Engineer: The target is a blue (type 1) copper domain-containing protein from a Deltaproteobacteria bacterium.

Target sequence: MKNILLALVLTQIACSEKETEEGTCGTTHTVTTTDDSSDMESYMDFSPEDLTIAVGDCVNFVMSSTHNAVEVSQETYDSLGSTALDGGFEVGYGETQEIYFGEAGMHYYVCQPHAGGEMIGTITVE

Starting 78-residue minibinder: MEEELVREFVRRFGRIQPEDIYRMYMRFPEEFLDFIFRRFGQFIREYSREERKRLRKRLKRTFKRVIEEYRREYLRRQ

Predicted structure:
Amino acid sequence: MKNILLALVLTQIACSEKETEEGTCGTTHTVTTTDDSSDMESYMDFSPEDLTIAVGDCVNFVMSSTHNAVEVSQETYDSLGSTALDGGFEVGYGETQEIYFGEAGMHYYVCQPHAGGEMIGTITVE
Amino acid sequence: MEEELVREFVRRFGRIQPEDIYRMYMRFPEEFLDFIFRRFGQFIREYSREERKRLRKRLKRTFKRVIEEYRREYLRRQ
């Protein structure tokens, strides 16, 4: 009965979260969700769906409880799939998360349960 | 043109009577709408992304109008 517990505690994998991003945001842009089923025109969309920002800006994703925002590959976006991009951003249901964009490029993201209905979006960083 | 395409989809959508559309929407609004939008996306798959956005907005307006007409008729029957 000796000390087996001690070894398990030491293997708490202290993977450093390398990616905590620290730029100071230039402009912060906001993406919200539309989920008011009583107003069909404001239902099941990201708002705005397509956003262009400058290098060094941030996007504050404000998700309602029925929607998430998960970065995907362009291929997944084009096929209306929902498989998360390895290393991409994920903003969970009902979460608000500000994300810094320090490099030019394109980002594609979806609401995973609703991607098939085209609840999808882009961020263009230039 | 786009209005005609949306009307065709609504007509082909399971041959659902407007009264049944109202009942499904009132009972299970999120599930019903998710199903509708997914089926519409398949129906318009060959169109460009920008065309599909406009068609989706047209679909939303059409269902909004249908549901309102049925709410009024339903309340009159009460």

How does the binder sit?

Analyst: Structures and outcomes alike are computed here, with no lab measurement behind them. The binder's third helix lays Leu33 and Phe37 against a target loop carrying Met40, Tyr43 and Met44. Its fourth helix offers arginines and lysines to the target's acidic Glu41, Asp45, Glu49, Asp50 and Glu118. This is our reference until a design outranks it.

Engineer: Take F37A+Y70E. Phe37 rests on target Met40, Tyr43 and Met44, while Tyr70 has no lasting contact. True or false: the pair costs predicted binding.

Analyst: True, and no reliable pose emerges. Alanine probably leaves that hydrophobic patch uncovered, though Glu70 could also disturb the binder.

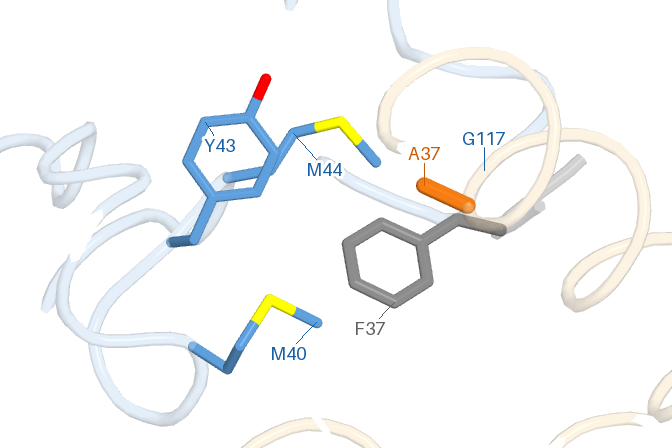
F37A near target Met40, Tyr43 and Met44, with old side chains gray, new ones orange and target residues blue. In every panel, a dashed line is a polar contact in that particular model; some don't hold up in repeat predictions, and the text doesn't count them.

Engineer: Does E30I+R49W make a better or worse binder? Glu30 grazes target Tyr43, and Arg49 hydrogen-bonds to target Tyr77.

Analyst: Neither; predicted binding stays comparable, and we keep the reference. The pose shifts, with Ile30 meeting target Met44 and His114, and Trp49 target Tyr77, Asp78 and Tyr108. Lost contacts with target Tyr43 may offset that packing.

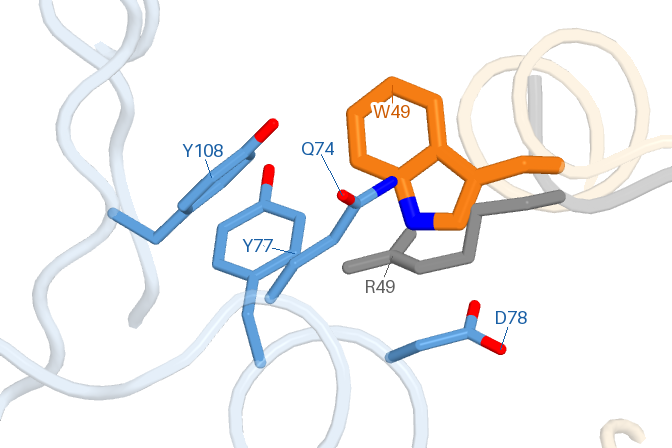
R49W beside target Tyr77, Asp78 and Tyr108.

Engineer: How does F37D+R49H+R56H affect the bound state? Besides Phe37 and Arg49, it replaces Arg56, which pairs with target Asp45 and Glu49.

Analyst: The modelled complex is destabilised, with no dependable placement. Burying aspartate among methionines is usually costly, and mostly neutral histidines are poor substitutes for arginine near acids. Either could contribute.

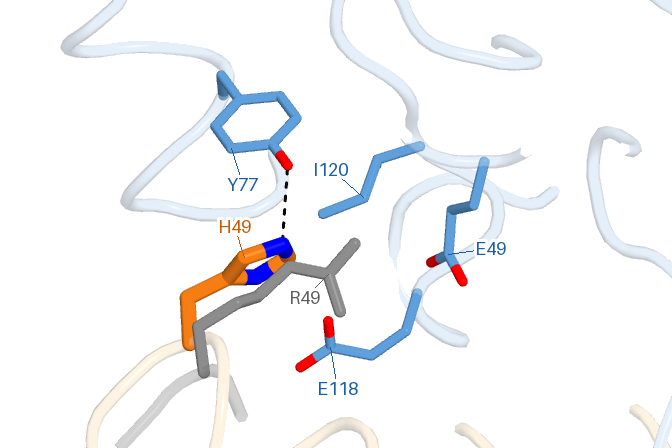
R49H with target Glu49, Tyr77, Glu118 and Ile120.

Engineer: Does P29T+R38Y+K64W impair binding? Pro29 brushes target Ser37, Arg38 lies against target Gly116, and Lys64 skims target Asp39 and Met40.

Analyst: Yes, predicted binding is impaired, and the pose is uncertain. Trading positive charges for bulky rings may suit this acidic surface poorly.

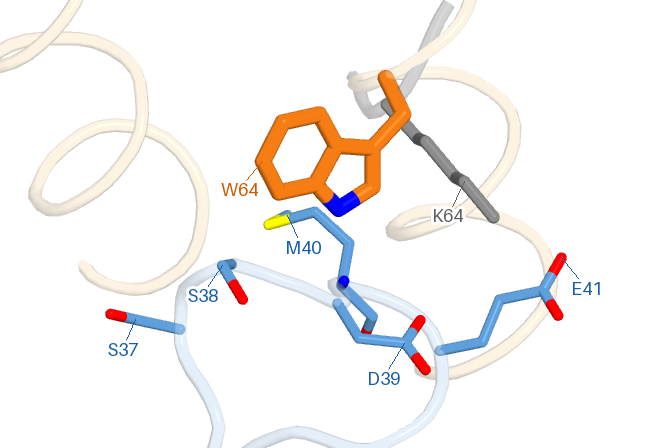
K64W near target Asp39, Met40 and Glu41.

Engineer: If the binder carried L33T+R52Y+R56N, would binding strengthen? Leu33 touches target Ser37, Met40 and Tyr43; Arg52 pairs with target Glu118, and Arg56 with target Asp45 and Glu49.

Analyst: No, it is expected to weaken, with no convincing pose. Hydrophobic cover and salt bridges are presumably sacrificed together, so I can't apportion blame.

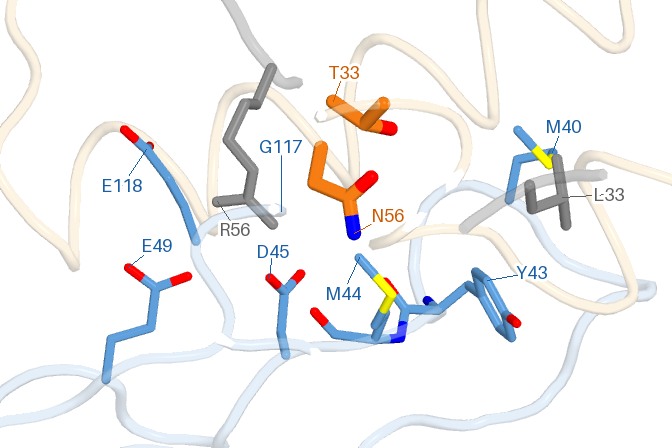
R56N and L33T with target Met40, Tyr43, Asp45 and Glu49.

Engineer: Y25N+F37M changes Phe37 on the methionine patch and Tyr25, which hydrogen-bonds to the backbone of target Ser37. True or false: it costs binding.

Analyst: True in the prediction, which finds no settled arrangement. Methionine stays hydrophobic, so the shorter reach of Asn25 is a plausible but unproven cause.

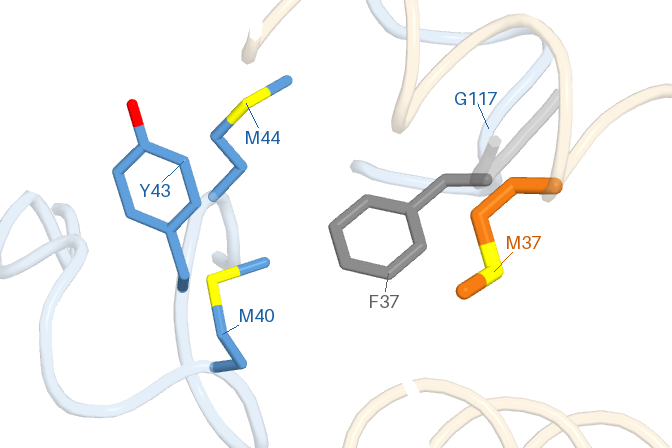
F37M beside target Met40, Tyr43 and Met44.

Engineer: Is Y25F+K60N better or worse? Tyr25 has that backbone bond. Lys60 touches target Met40 and Glu41, bonds to the target's Tyr43 backbone and pairs with target Asp45.

Analyst: A worse binder, computationally, and its position is unresolved. Phenylalanine lacks the bonding hydroxyl, while asparagine offers less nonpolar surface than lysine's stem. Both may matter.

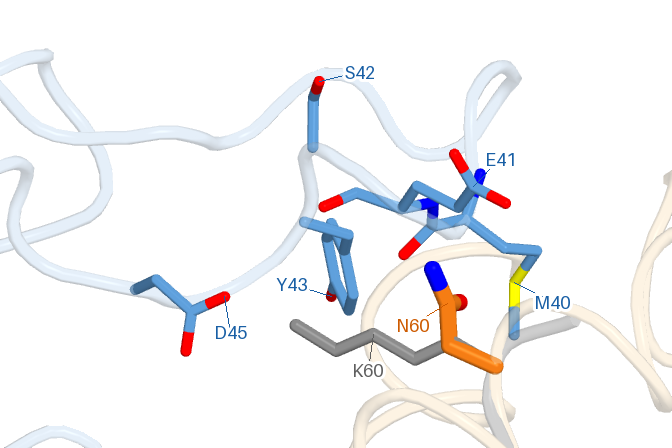
K60N near target Met40, Glu41, Tyr43 and Asp45.

Engineer: What does R52K+K60V do to the bound state? The old residues form salt bridges to target Glu118 and Asp45, respectively.

Analyst: It is predicted to be destabilised, again without a trustworthy pose. Lys52 keeps the charge but has less reach, and valine is short and less comfortable in helices. None of these mutations carries forward.

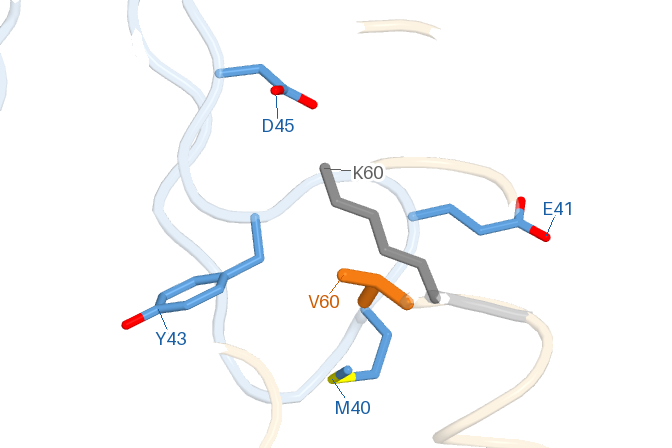
K60V near target Met40, Glu41, Tyr43 and Asp45.

Engineer: Does V6I+E30P impair binding? Val6 has no regular target contact, and Glu30 just reaches target Tyr43.

Analyst: No, predicted binding improves, making this the reference. Ile6 stays off the interface, and Pro30 grazes target Ser37 and Tyr43. Binder Arg56 gains hydrogen bonds to the backbone of target Met44 and Gly117, though Phe37 leaves target Tyr43. Proline may steady the helix's beginning while removing a negative charge, but its effect isn't isolated.

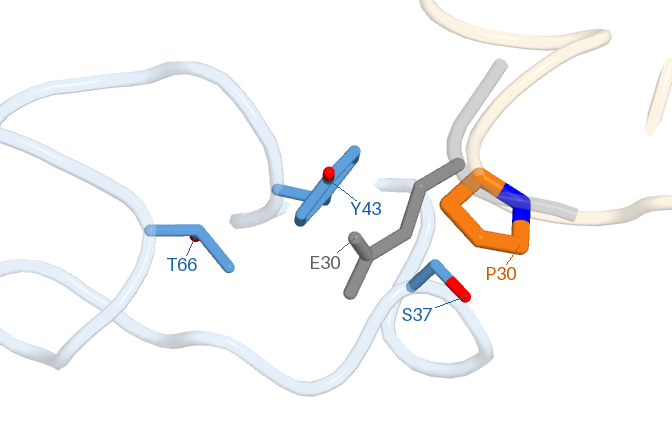
E30P beside target Ser37 and Tyr43.

Engineer: Would L5I+K60L strengthen binding? Leu5 makes no consistent target contact; Lys60 lies along target Met40 and Glu41 and pairs with target Asp45.

Analyst: No, the prediction weakens sharply, leaving no credible pose. Leucine cannot form that salt bridge, but Ile5 might also upset the binder's own packing. This pair can't separate those possibilities.

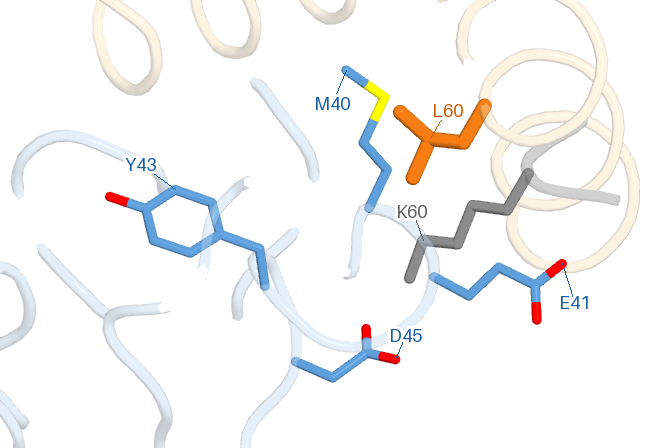
K60L with target Met40, Glu41 and Asp45.

Engineer: In P30Y+R49N+R56N, Pro30 skims target Tyr43. Arg49 now pairs with target Glu49 and Glu118, and Arg56 holds target Asp45 and nearby backbone. True or false: binding suffers.

Analyst: True, as modelled, and the docking is uncertain. Short, neutral asparagines probably cannot replace the arginines' networks, although Tyr30 may contribute.

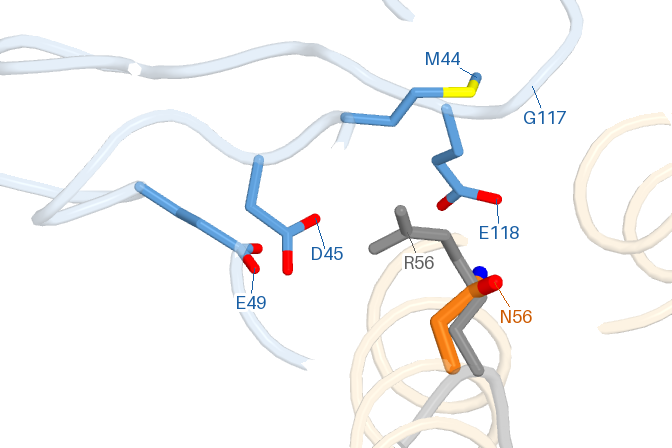
R56N near target Met44, Asp45, Gly117 and Glu118.

Engineer: Is F28D+F37L+K64R better or worse? Loop residue Phe28 has no stable target contact, Phe37 rests on target Met44, and Lys64 brushes target Met40.

Analyst: A better predicted binder, and our new reference. Leu37 fits against target Met44 and Gly117. Arg64 lies on target Met40 and forms a salt bridge with target Glu41, while Asp28 stays clear. Compact packing and added charge pairing could both help.

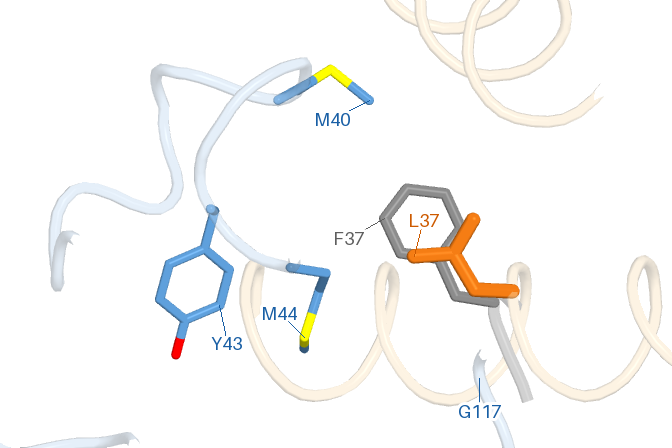
F37L with target Met40, Tyr43, Met44 and Gly117.

Engineer: How does L33M+K60R+F63Y affect the bound state? Leu33 covers target Ser37, Met40, Tyr43 and Met44. Lys60 contacts target Met40, Glu41 and Asp45, and Phe63 grazes target Met40.

Analyst: The computed complex is destabilised. Arg60 adds a bond to the target's Glu41 backbone and Tyr63 remains peripheral, but Met33 loses target Ser37. Binder Arg56 trades its bond to target Met44's backbone for a salt bridge with target Glu118, perhaps an unfavorable exchange.

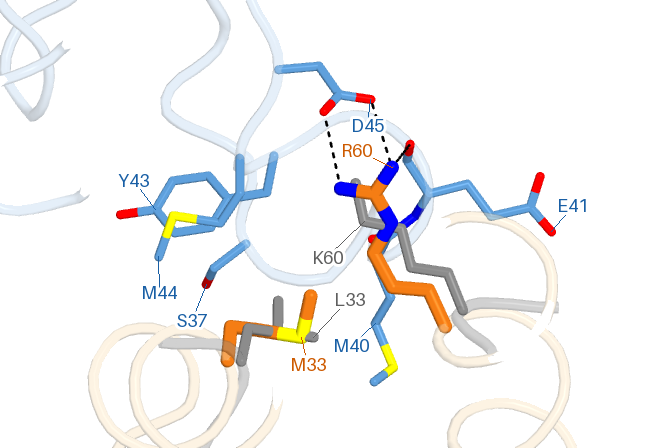
K60R and L33M with target Met40, Glu41, Tyr43, Met44 and Asp45.

Engineer: Does L37Y+R49K impair binding? Leu37 meets target Met44 and Gly117; Arg49 contacts target Glu49, Tyr77, Glu118 and Ile120.

Analyst: Yes, predicted binding falls steeply. Tyr37 keeps the packing and bonds to target Met40's backbone, but Lys49 retains only target Tyr77, losing the salt bridges. Binder Arg56 again releases target Met44's backbone. The larger ring may shift the fit, or lysine may span this site poorly.

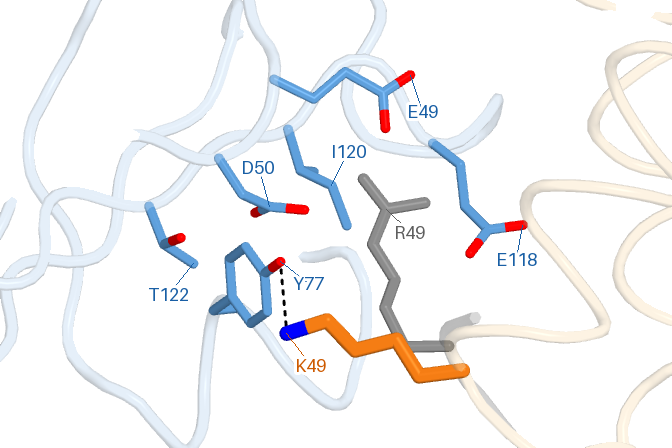
R49K among target Glu49, Tyr77, Glu118 and Ile120.

Engineer: Would G41A+I67V strengthen binding? The binder's Gly41 makes no persistent contact, and Ile67 leans on target Met40.

Analyst: Yes, it is predicted to get stronger, so it becomes the reference. Ala41 lightly touches target Leu80 and Gly116 through Glu118, while Val67 keeps target Met40. Alanine may stiffen the third helix and fill a small gap, though valine could share the credit.

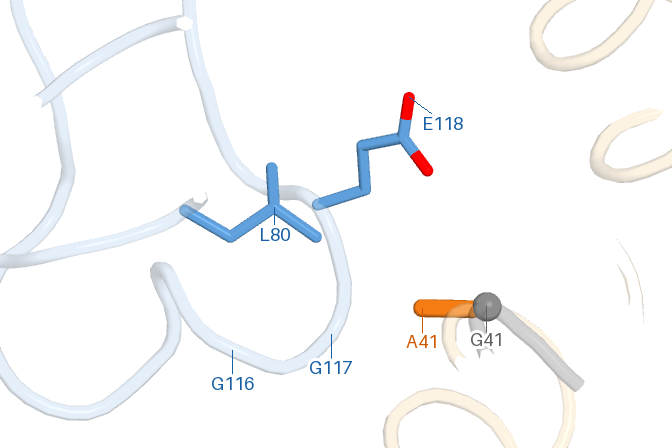
G41A near target Leu80, Gly116, Gly117 and Glu118.

Engineer: Consider D34E+K53R+F63L. Asp34 skims target Met44, Pro113 and His114, Lys53 pairs with target Asp50, and Phe63 brushes target Met40. True or false: it costs binding.

Analyst: False; predicted binding is about level, and the reference stands. Glu34 reaches target His114, Arg53 keeps its salt bridge and meets target Glu49, and Leu63 stays marginal. Binder Leu33 and Leu37 lose target Met44 and Gly117, respectively, perhaps cancelling the gains.

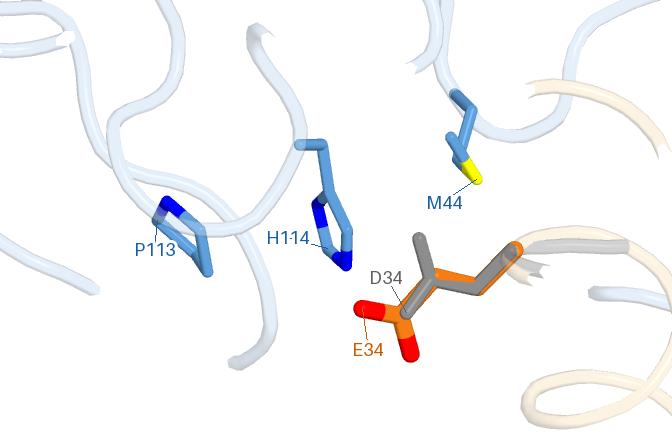
D34E beside target Met44, Pro113 and His114.

Engineer: Is I16L+K60L+F63L better or worse? Loop residue Ile16 has no steady contact, Lys60 engages target Met40, Glu41 and Asp45, and Phe63 grazes target Met40.

Analyst: Better in the prediction, and it is kept. Leu16 stays off the target, Leu63 remains marginal, and Leu60 rests on target Glu41 without a salt bridge. Binder Arg49 gains a pairing with target Asp50, and Arg64 packs against target Met40 as Val67 leaves it. These contacts don't clearly explain the gain. K60L fares badly alongside L5I, so its partners or the changed background, now including Arg64, probably matter.

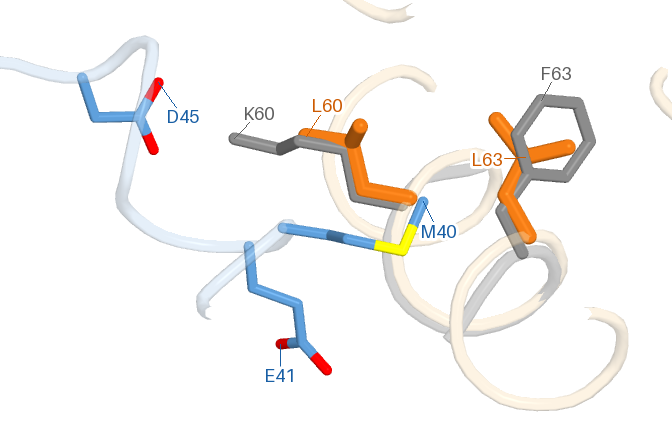
K60L and F63L with target Met40, Glu41 and Asp45.

Engineer: Which design is best overall?

Analyst: That one, with a confidently modelled interface and predicted binding far above the start. It carries V6I+I16L+F28D+E30P+F37L+G41A+K60L+F63L+K64R+I67V.

Final sequence: MEEELIREFVRRFGRLQPEDIYRMYMRDPPEFLDFILRRFAQFIREYSREERKRLRKRLLRTLRRVVEEYRREYLRRQ

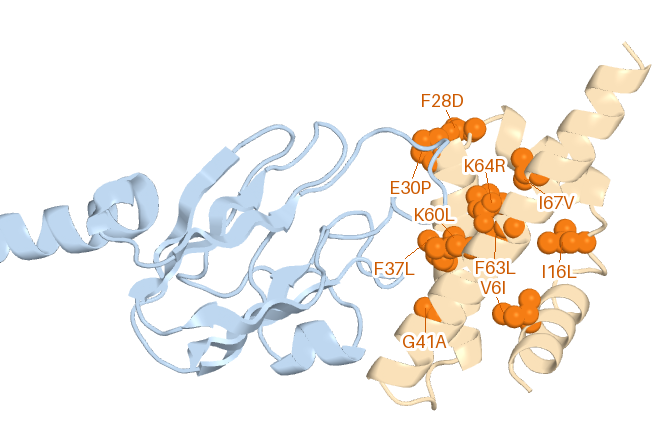
The final complex, with the target pale blue, the binder pale orange and changed side chains as orange spheres.

Engineer: What does this target want from a binder?

Analyst: The predictions favor a compact hydrophobic face beside long, positive side chains. On the binder, Pro30, Leu33 and Leu37 cover the target's Met40, Tyr43 and Met44 patch, Tyr25 bonds to target Ser37's backbone, and Ala41 suits the tight space nearby. Arg38 bonds to target Pro113's backbone.

For the acidic surface, they favor binder Arg49 and Lys53 at target Asp50, Arg52 at target Glu118, and Arg61 and Arg64 at target Glu41. Arg56 looks central, joining target Asp45 to the backbone of target Met44 and Gly117. Position 60 can take leucine in a suitable background.

They disfavor designs with tiny, charged or tyrosine side chains at binder position 37, replacements of Tyr25 or Leu33, and shorter residues at 49, 52 or 56. Because every design combines mutations, these preferences remain inferences.